Editing a nanobody against a thioesterase domain-containing protein

The target was a thioesterase domain-containing protein from Pleosporales, possibly a single domain of it: MSGSLHGGAVALLFDICTSTAINAVNREGFWDTGHVSRNLNCTYMRPAPEGAKVFVESWVVHLGKRMGLTAGVMKLDSLDGKVCYSCEHGKASVGSSSL

The starting nanobody (both chains are numbered sequentially, without an antibody scheme): QVQLVESGGGLAKPGGSLRLSCVATGTIDEIARMGWYRQAPGKDRELVAEINSRGTTTYADSVKGRFTISRDDAKNAVYLQMSDLKSEDTAVYYCNIFISYRRGPRVRFALYWGQGTRVTVSS

Computed backbone of the complex, before any changes:
Amino acid sequence: MSGSLHGGAVALLFDICTSTAINAVNREGFWDTGHVSRNLNCTYMRPAPEGAKVFVESWVVHLGKRMGLTAGVMKLDSLDGKVCYSCEHGKASVGSSSL
Amino acid sequence: QVQLVESGGGLAKPGGSLRLSCVATGTIDEIARMGWYRQAPGKDRELVAEINSRGTTTYADSVKGRFTISRDDAKNAVYLQMSDLKSEDTAVYYCNIFISYRRGPRVRFALYWGQGTRVTVSS
């Protein structure tokens, strides 16, 4: 399947994007000292050609004390474009004093 | 919209050096990640090097110790210094940038690719 966005690249982009969504809503003492992935589930919808312009939207579904869930969608060519992948990303907070 | 212009490719001899440049222009809020990929004839595009907004770098094993990625945020540019070039480094090199911006309750990102610059390493 030459010319398609590699699956590892999709997972990396979603990891970055959904993790950034947590940083957009965190605060002092709440998810502000790091977080790790527990699972990342990507759903294929349609091909994303290699080199294609893609847009990703990500958001927090829920943040508890230590466990959270984020989501994202990947769209072709514009923020109103066709969805090529979606994801759900389970996260765990690392906490600044827990080490 | 964002445009990427790669430059610096060309012909080199084994053991030689080249410096690739990629400059992004357009509406750019924050570049979360910049990188270089390459595609040799008949092969899939592969990661060569990437650098995030904190300056943390990642390199493919095949180029580690020979290539150095750097970024210049004032120019929205990423560079790849290639040293000790080998014939297996022959490929079209593509830059990409991953721009983050926030417009409302969701975090939004755009991934852009350059058109590529050819590197040829031969005697």
């Amino acid at each position: 399947m030459s010319g398609s966005l590699h699956g590892g690249a999709v997972a990396l982009l979603f990891d970055i994007c959904t993790s950034t969504a947590i940083n957009a809503v965190n605060r002092e003492g709440f998810w502000d000292t790091g977080h790790v992935s527990r699972n990342l589930n990507c759903t294929y919808m349609r091909p994303a050609p290699e080199g294609a312009k893609v847009f990703v939207e990500s958001w927090v579904v829920h943040l508890g004390k230590r466990m959270g869930l984020t989501a994202g969608v990947m769209k072709l060519d514009s923020l109103d474009g066709k969805v090529c992948y979606s994801c759900e990303h389970g996260k765990a907070s690392v906490g600044s004093s827990s080490l | 919209q964002v445009q990427l212009v790669e430059s610096g490719g060309g012909l080199a001899k084994p053991g030689g050096s080249l410096r690739l440049s990629c400059v992004a222009t357009g509406t750019i809020d924050e570049i979360a990640r910049m990188g270089w990929y390459r595609q040799a004839p008949g092969k899939d595009r592969e990661l060569v090097a990437e650098i995030n907004s904190r300056g943390t770098t990642t390199y493919a094993d095949s180029v580690k110790g020979r290539f150095t990625i750097s970024r210049d945020d004032a120019k929205n540019a990423v560079y790849l210094q290639m040293s000790d070039l080998k014939s297996e480094d022959t490929a079209v090199y593509y830059c990409n940038i991953f721009i983050s911006y926030r417009r409302g309750p969701r975090v939004r990102f755009a991934l852009y690719w350059g058109q590529g610059t050819r590197v040829t390493v031969s005697s």

All structures and all effects of edits described here were computed, and none was measured.

Trial 1 made Val107Phe and Leu111Asp in the binder's CDR3, and predicted binding was worse than for the incumbent, the best design so far. Val107 had rested on target Ala21 and Leu111 on target Val54, with backbone hydrogen bonds to Ser58 and Val54 respectively. The variant could not be placed reliably. Extra bulk or a charge in a greasy spot could each have been responsible.

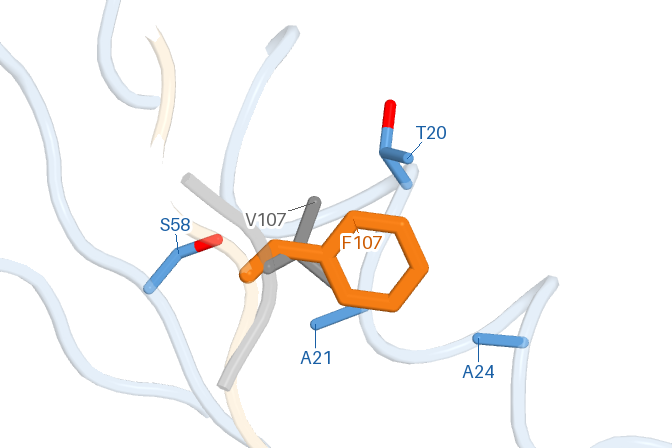
Val107Phe near target Thr20, Ala21, Ala24 and Ser58, with the old side chain gray, the new one orange and the target's residues blue. Each close-up shows one of several predicted models, with close polar atoms joined by dashes; the description keeps to bonds found in a majority of the models.

Once Phe109Tyr and Tyr112Lys were made in trial 2, the modelled interaction was undermined. In CDR3, Phe109 had lain against target Cys17, Thr20 and Val56, and Tyr112 against target Lys53. No dependable pose emerged. The added hydroxyl may have fitted poorly, or the new lysine may have repelled Lys53.

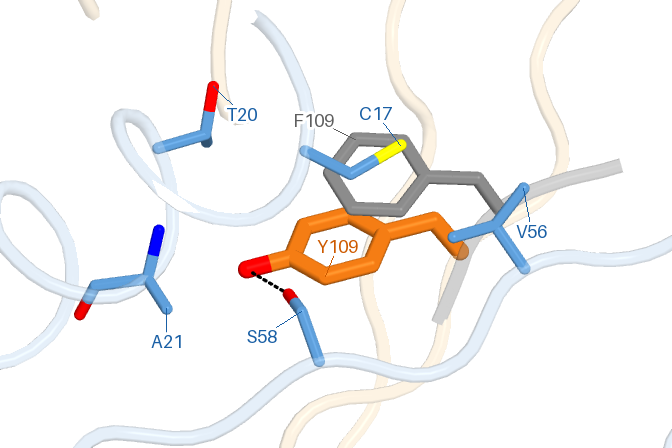
Phe109Tyr with target Cys17, Thr20, Ala21, Val56 and Ser58.

The Arg106Thr variant of trial 3 was predicted to bind about as well as the incumbent, and was not kept. This CDR3 arginine had formed a salt bridge with target Glu57 and leaned on Trp59, whereas threonine made no lasting contact. The binder also sat differently, so this was not a clean test of the salt bridge.

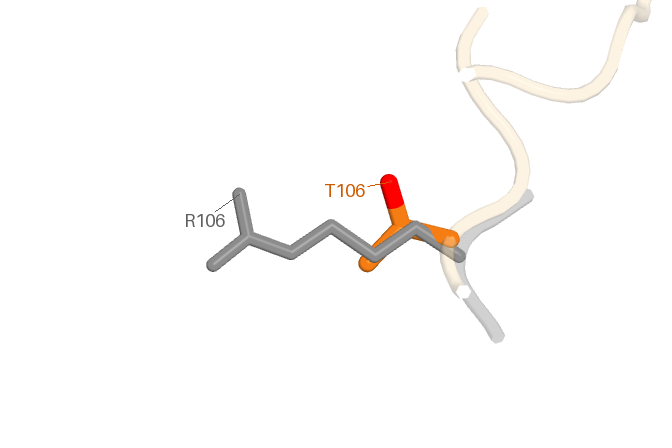
Arg106Thr, with the old binder laid onto the new pose and no target residue close enough to draw.

In trial 4, Arg108Tyr with Ala110Ser yielded a binder expected to grip less firmly. Both sit in CDR3, where Arg108 had paired with target Glu57 and touched Leu79, and Ala110 had met target Phe55. The new pose was uncertain. Removing a positive charge and making a small nonpolar contact polar were both plausible costs.

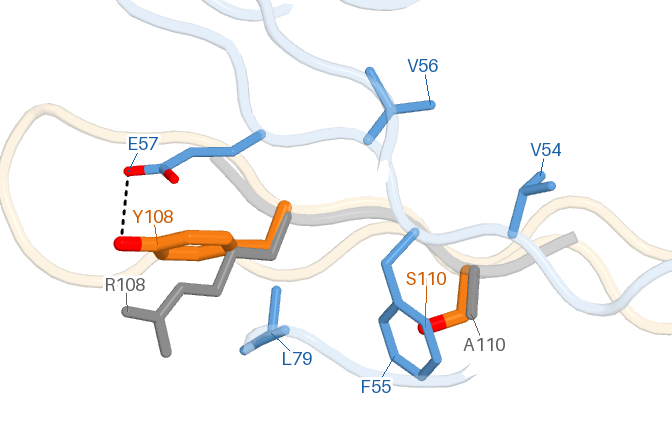
Arg108Tyr and Ala110Ser with target Val54, Phe55, Val56, Glu57 and Leu79.

With Arg102Met in trial 5, the binder appeared in the prediction to bind just as tightly, and the incumbent stayed. The CDR3 arginine had touched Ala24 on the target's helix, while methionine found no regular partner. That contact apparently contributed little.

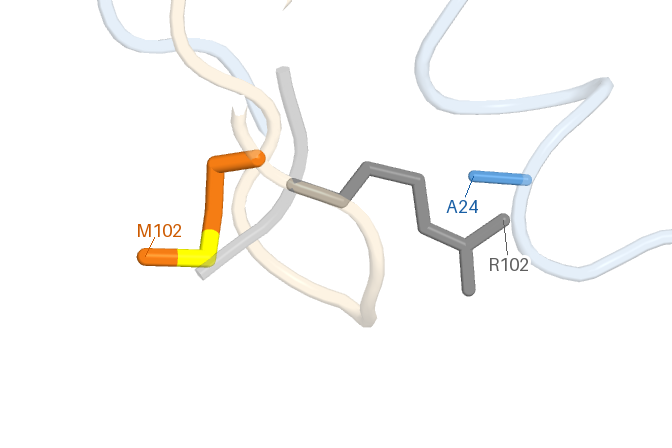
Arg102Met beside target Ala24.

Judged against the incumbent, the Phe98Arg variant of trial 6 had a looser predicted hold. The CDR3 phenylalanine had covered Leu13, Ile16 and Cys17 on the target's helix, and with arginine no convincing pose was found. This hydrophobic patch probably offered nothing to compensate for burying a charge.

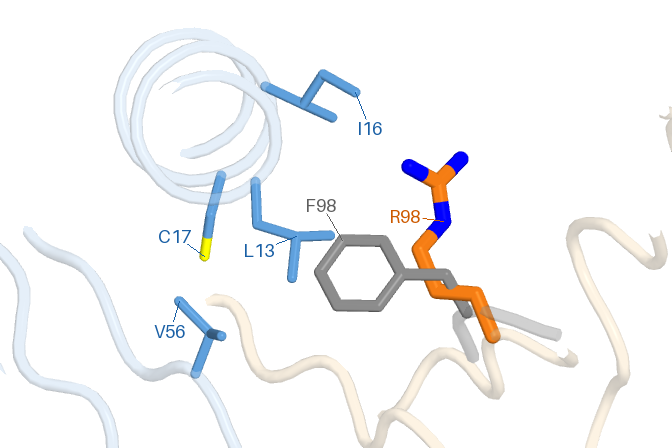
Phe98Arg with target Leu13, Ile16, Cys17 and Val56.

Trial 7's edit, Arg33Glu in CDR1, made no real difference to predicted binding and was dropped. Arginine had lain against target Ile16, which glutamate only grazed. Since reversing the charge was tolerated, the positive charge was probably not what this position needed.

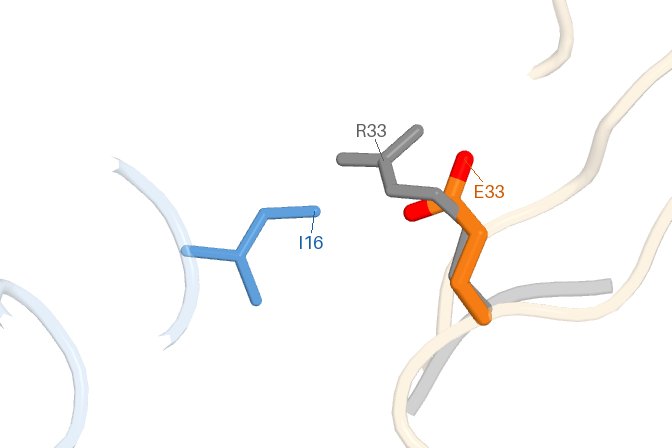
Arg33Glu beside target Ile16.

Once Ala110Met was made in trial 8, the computed interaction weakened. The binder's alanine had sat against target Phe55, between two residues whose backbones bonded to the target's strand. The variant had no reliable pose, perhaps because a long side chain could not fit where the backbones ran so close.

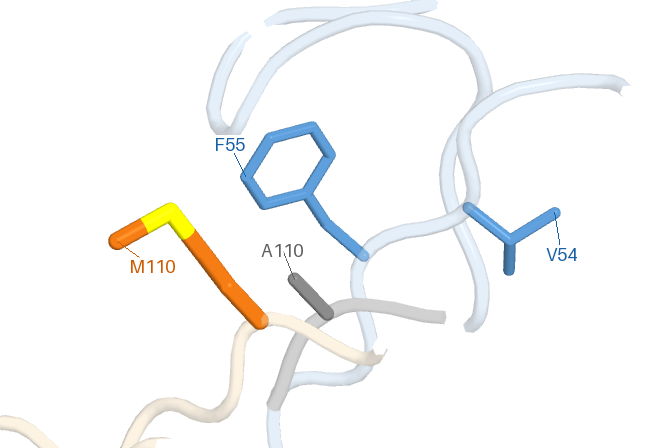
Ala110Met with target Val54 and Phe55.

The Arg108Asp variant of trial 9 was predicted to bind less avidly than the incumbent. Its placement was doubtful, but aspartate would put a negative charge where arginine had paired with target Glu57, and offer less reach toward Leu79. Together with trial 4, this suggested that the long, positive side chain mattered.

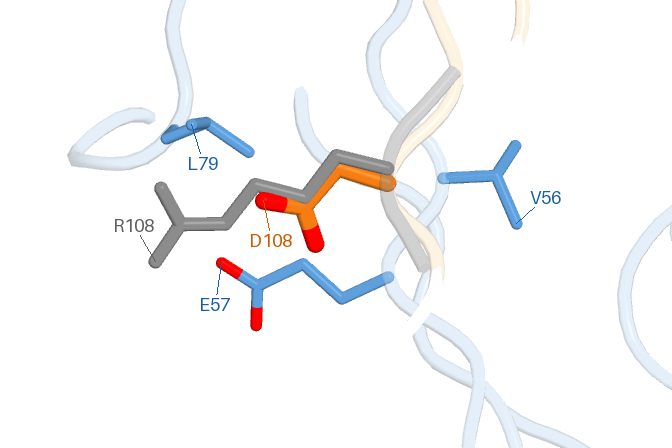
Arg108Asp with target Val56, Glu57 and Leu79.

In trial 10, Phe98Ser yielded a binder with a weaker predicted grip. Serine is too small and polar to cover target Leu13, Ile16 and Cys17 as the ring had, and the pose was again unsettled. With both serine and arginine faring worse, the likely common cause was lost hydrophobic packing.

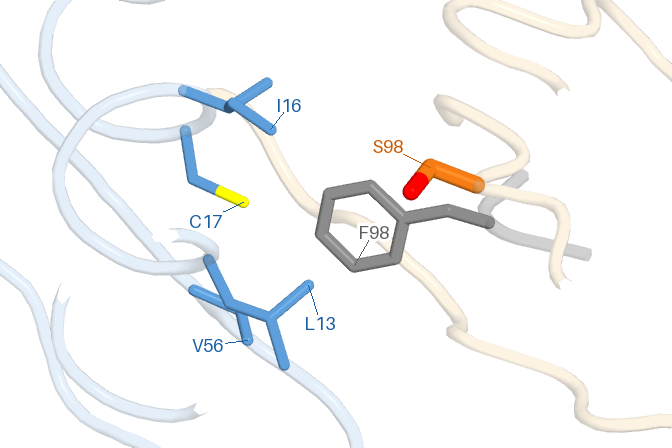
Phe98Ser with target Leu13, Ile16, Cys17 and Val56.

With Leu111Glu in trial 11, the binder was modelled as binding less tightly. Leucine had both touched target Val54 and bonded to its backbone, while the variant could not be positioned with confidence. Glutamate retains the same backbone groups, so an acid against a nonpolar surface was the likely problem, as it may have been in trial 1.

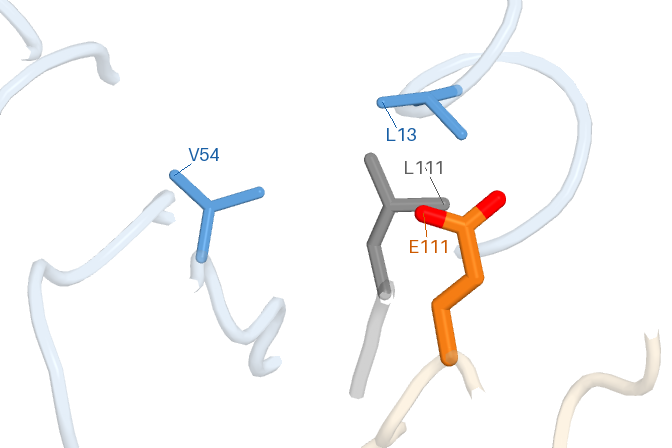
Leu111Glu with target Leu13 and Val54.

Judged against the incumbent, trial 12's pairing of Phe98Arg and Ala110Leu had a looser predicted hold. It replaced the ring on the target's helix and enlarged the residue facing target Phe55, leaving no trustworthy pose. Phe98Arg had already fared worse alone, so little could be concluded about the leucine.

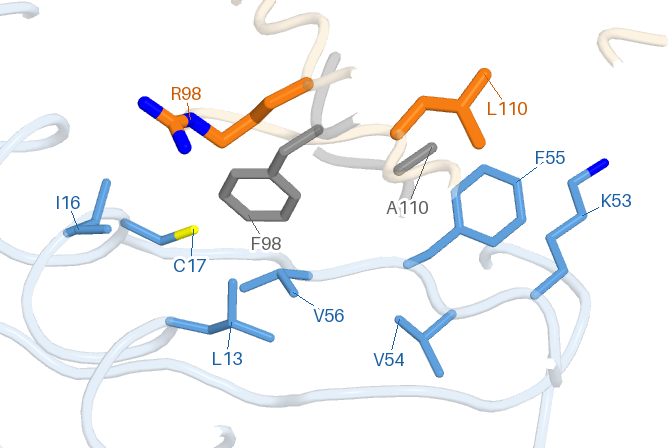
Phe98Arg and Ala110Leu with target Leu13, Ile16, Cys17, Val54, Phe55 and Val56.

Trial 13 combined Tyr101Pro and Phe109His, which left predicted binding about the same, and neither was adopted. In CDR3, Tyr101 had touched target Leu79, and Phe109 had lain between the target's helix and strand. The variant's pose was too uncertain for contacts to explain the tie, which could have hidden opposing effects.

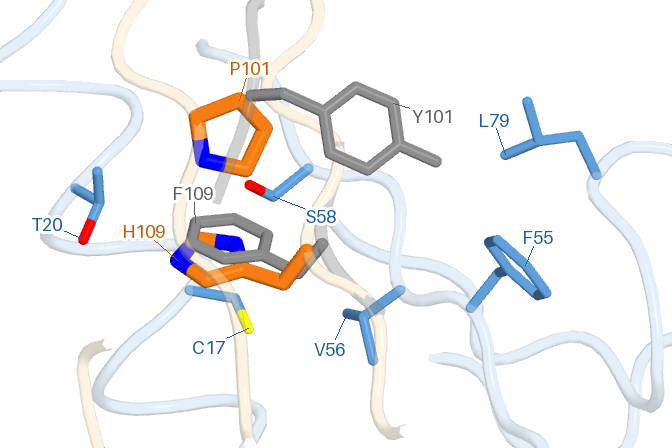
Tyr101Pro and Phe109His with target Cys17, Thr20, Phe55, Val56, Ser58 and Leu79.

Once Asn52Thr was made in trial 14, the predicted interaction strengthened, and this variant became the incumbent. Neither residue at this CDR2 position made steady contact with the target. Elsewhere, binder Leu111 gained a contact with target Leu13, and binder Arg102 lost its contact with Ala24. Any effect was presumably indirect, and the contacts did not clearly explain it.

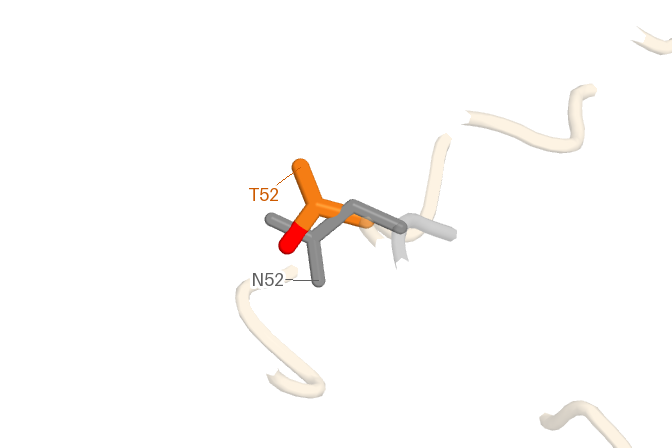
Asn52Thr, with no target residue near enough to draw.

The trial 15 variant, carrying Arg106Leu and Tyr112Phe, was predicted to bind far less avidly than the new incumbent. Binder Arg106 had engaged target Glu57 and Trp59, and Tyr112 had rested on target Lys53. No credible pose remained. Leucine cannot form the salt bridge, which looked a larger change than losing a hydroxyl, but the edits were not separated.

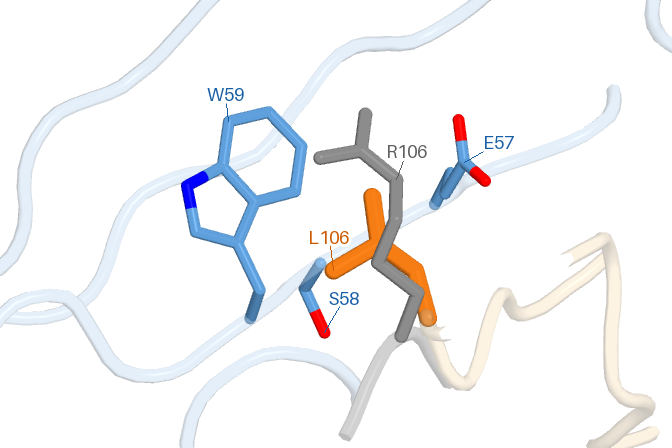
Arg106Leu with target Glu57, Ser58 and Trp59, the variant laid onto the earlier design's pose.

In trial 16, Arg106Thr, now on the Thr52 background, yielded a binder expected to grip less firmly. Threonine still touched target Trp59, but the Glu57 salt bridge was gone and the pose changed. The same edit had been neutral in trial 3, so the arginine's value seemed to depend on the rest of the design.

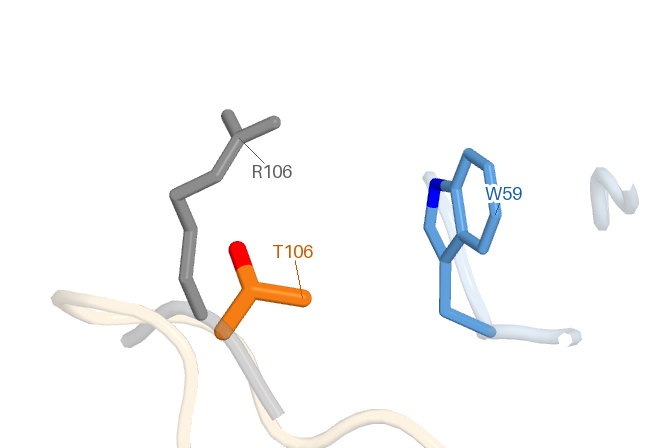
Arg106Thr beside target Trp59, with the old binder laid onto the new pose.

With Phe109His alone in trial 17, the binder was predicted to bind more tightly, and the edit was carried forward. Histidine kept the contacts with target Cys17 and Thr20 and the backbone bond to Val56, but not the contact with Ile16. Binder framework residue Arg45 gained a backbone hydrogen bond with target Glu50, while binder Leu111 lost touch with Leu13. A smaller, more polar ring may have suited the space beside Thr20, although the contacts alone did not establish this.

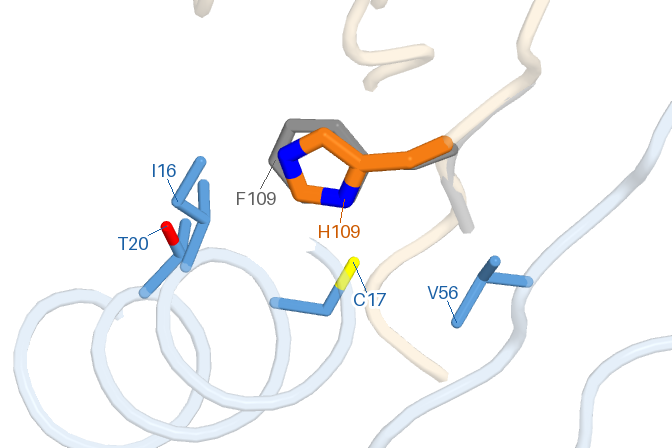
Phe109His with target Ile16, Cys17, Thr20 and Val56.

Judged against that incumbent, the Arg106Ser variant of trial 18 had a far looser predicted hold and no well-defined pose. Serine could neither form a salt bridge with target Glu57 nor offer much surface to Trp59. Every replacement of Arg106 since Asn52Thr had fared worse, suggesting that these designs relied on its charge and reach.

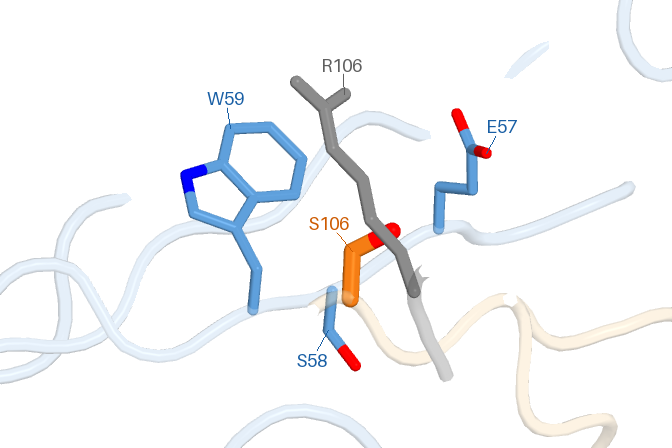
Arg106Ser with target Glu57, Ser58 and Trp59, the variant laid onto the earlier design's pose.

Trial 19 made Arg33Leu and Tyr101Leu, which improved predicted binding greatly, and both were kept. Leu33 touched target Leu12 and Ile16 as arginine had, but without a charge. Tyr101 had no steady contact in the incumbent, whereas Leu101 reached target Phe55. Elsewhere in the binder, Gln39 gained a hydrogen bond to target Glu50, and Val107 gained a contact with Cys17 while Phe98 lost one. Better hydrophobic matching was a reasonable explanation, though neither leucine could be credited alone.

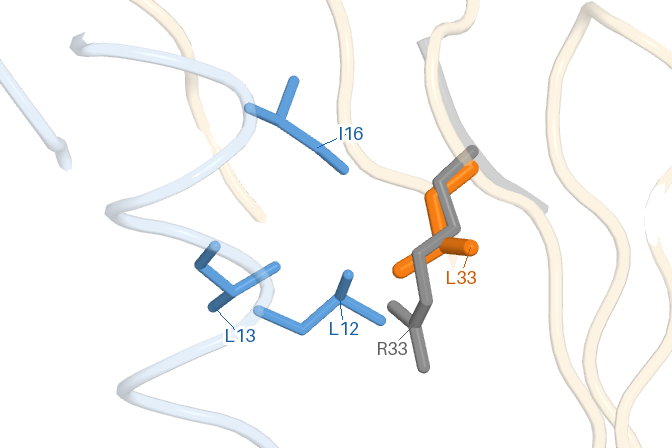
Arg33Leu with target Leu12, Leu13 and Ile16.

The best design overall carried Arg33Leu, Asn52Thr, Tyr101Leu and Phe109His. It had a confidently modelled interface and was predicted to bind far better than the start.

Its sequence was: QVQLVESGGGLAKPGGSLRLSCVATGTIDEIALMGWYRQAPGKDRELVAEITSRGTTTYADSVKGRFTISRDDAKNAVYLQMSDLKSEDTAVYYCNIFISLRRGPRVRHALYWGQGTRVTVSS

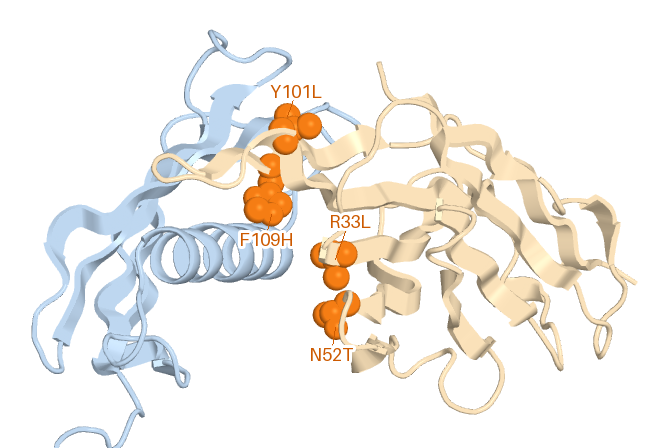
The whole final complex, with the target pale blue, the binder pale orange and the side chains that differ from the start as orange spheres.

For this target, the predictions favored a CDR3 running along the target's strand, with backbone hydrogen bonds from binder Val107, His109 and Leu111 to target Ser58, Val56 and Val54. They favored nonpolar side chains against the neighboring helix: Phe98 on Leu13 and Ile16, Val107 on Cys17, Thr20 and Ala21, and, judged only as a pair, Leu33 on Leu12 and Ile16 with Leu101 on the strand's Phe55. Position 109 did best with histidine, 110 with a small alanine and 111 with leucine. Thr52 was preferred without touching the target.

Target Glu57 called for long, positive partners, chiefly binder Arg106 and Arg108. Arg102 joined them in the final model, though it had been replaceable earlier. Binder Tyr112 and framework residues Gln39, Asp44, Arg45 and Trp113 contacted the target's loops, including Glu50 to Lys53, but none was tested alone.

The predictions argued against charged or small polar residues at 98, acids at 108 or 111, bulk at 110, and giving up Arg106 in the improved designs.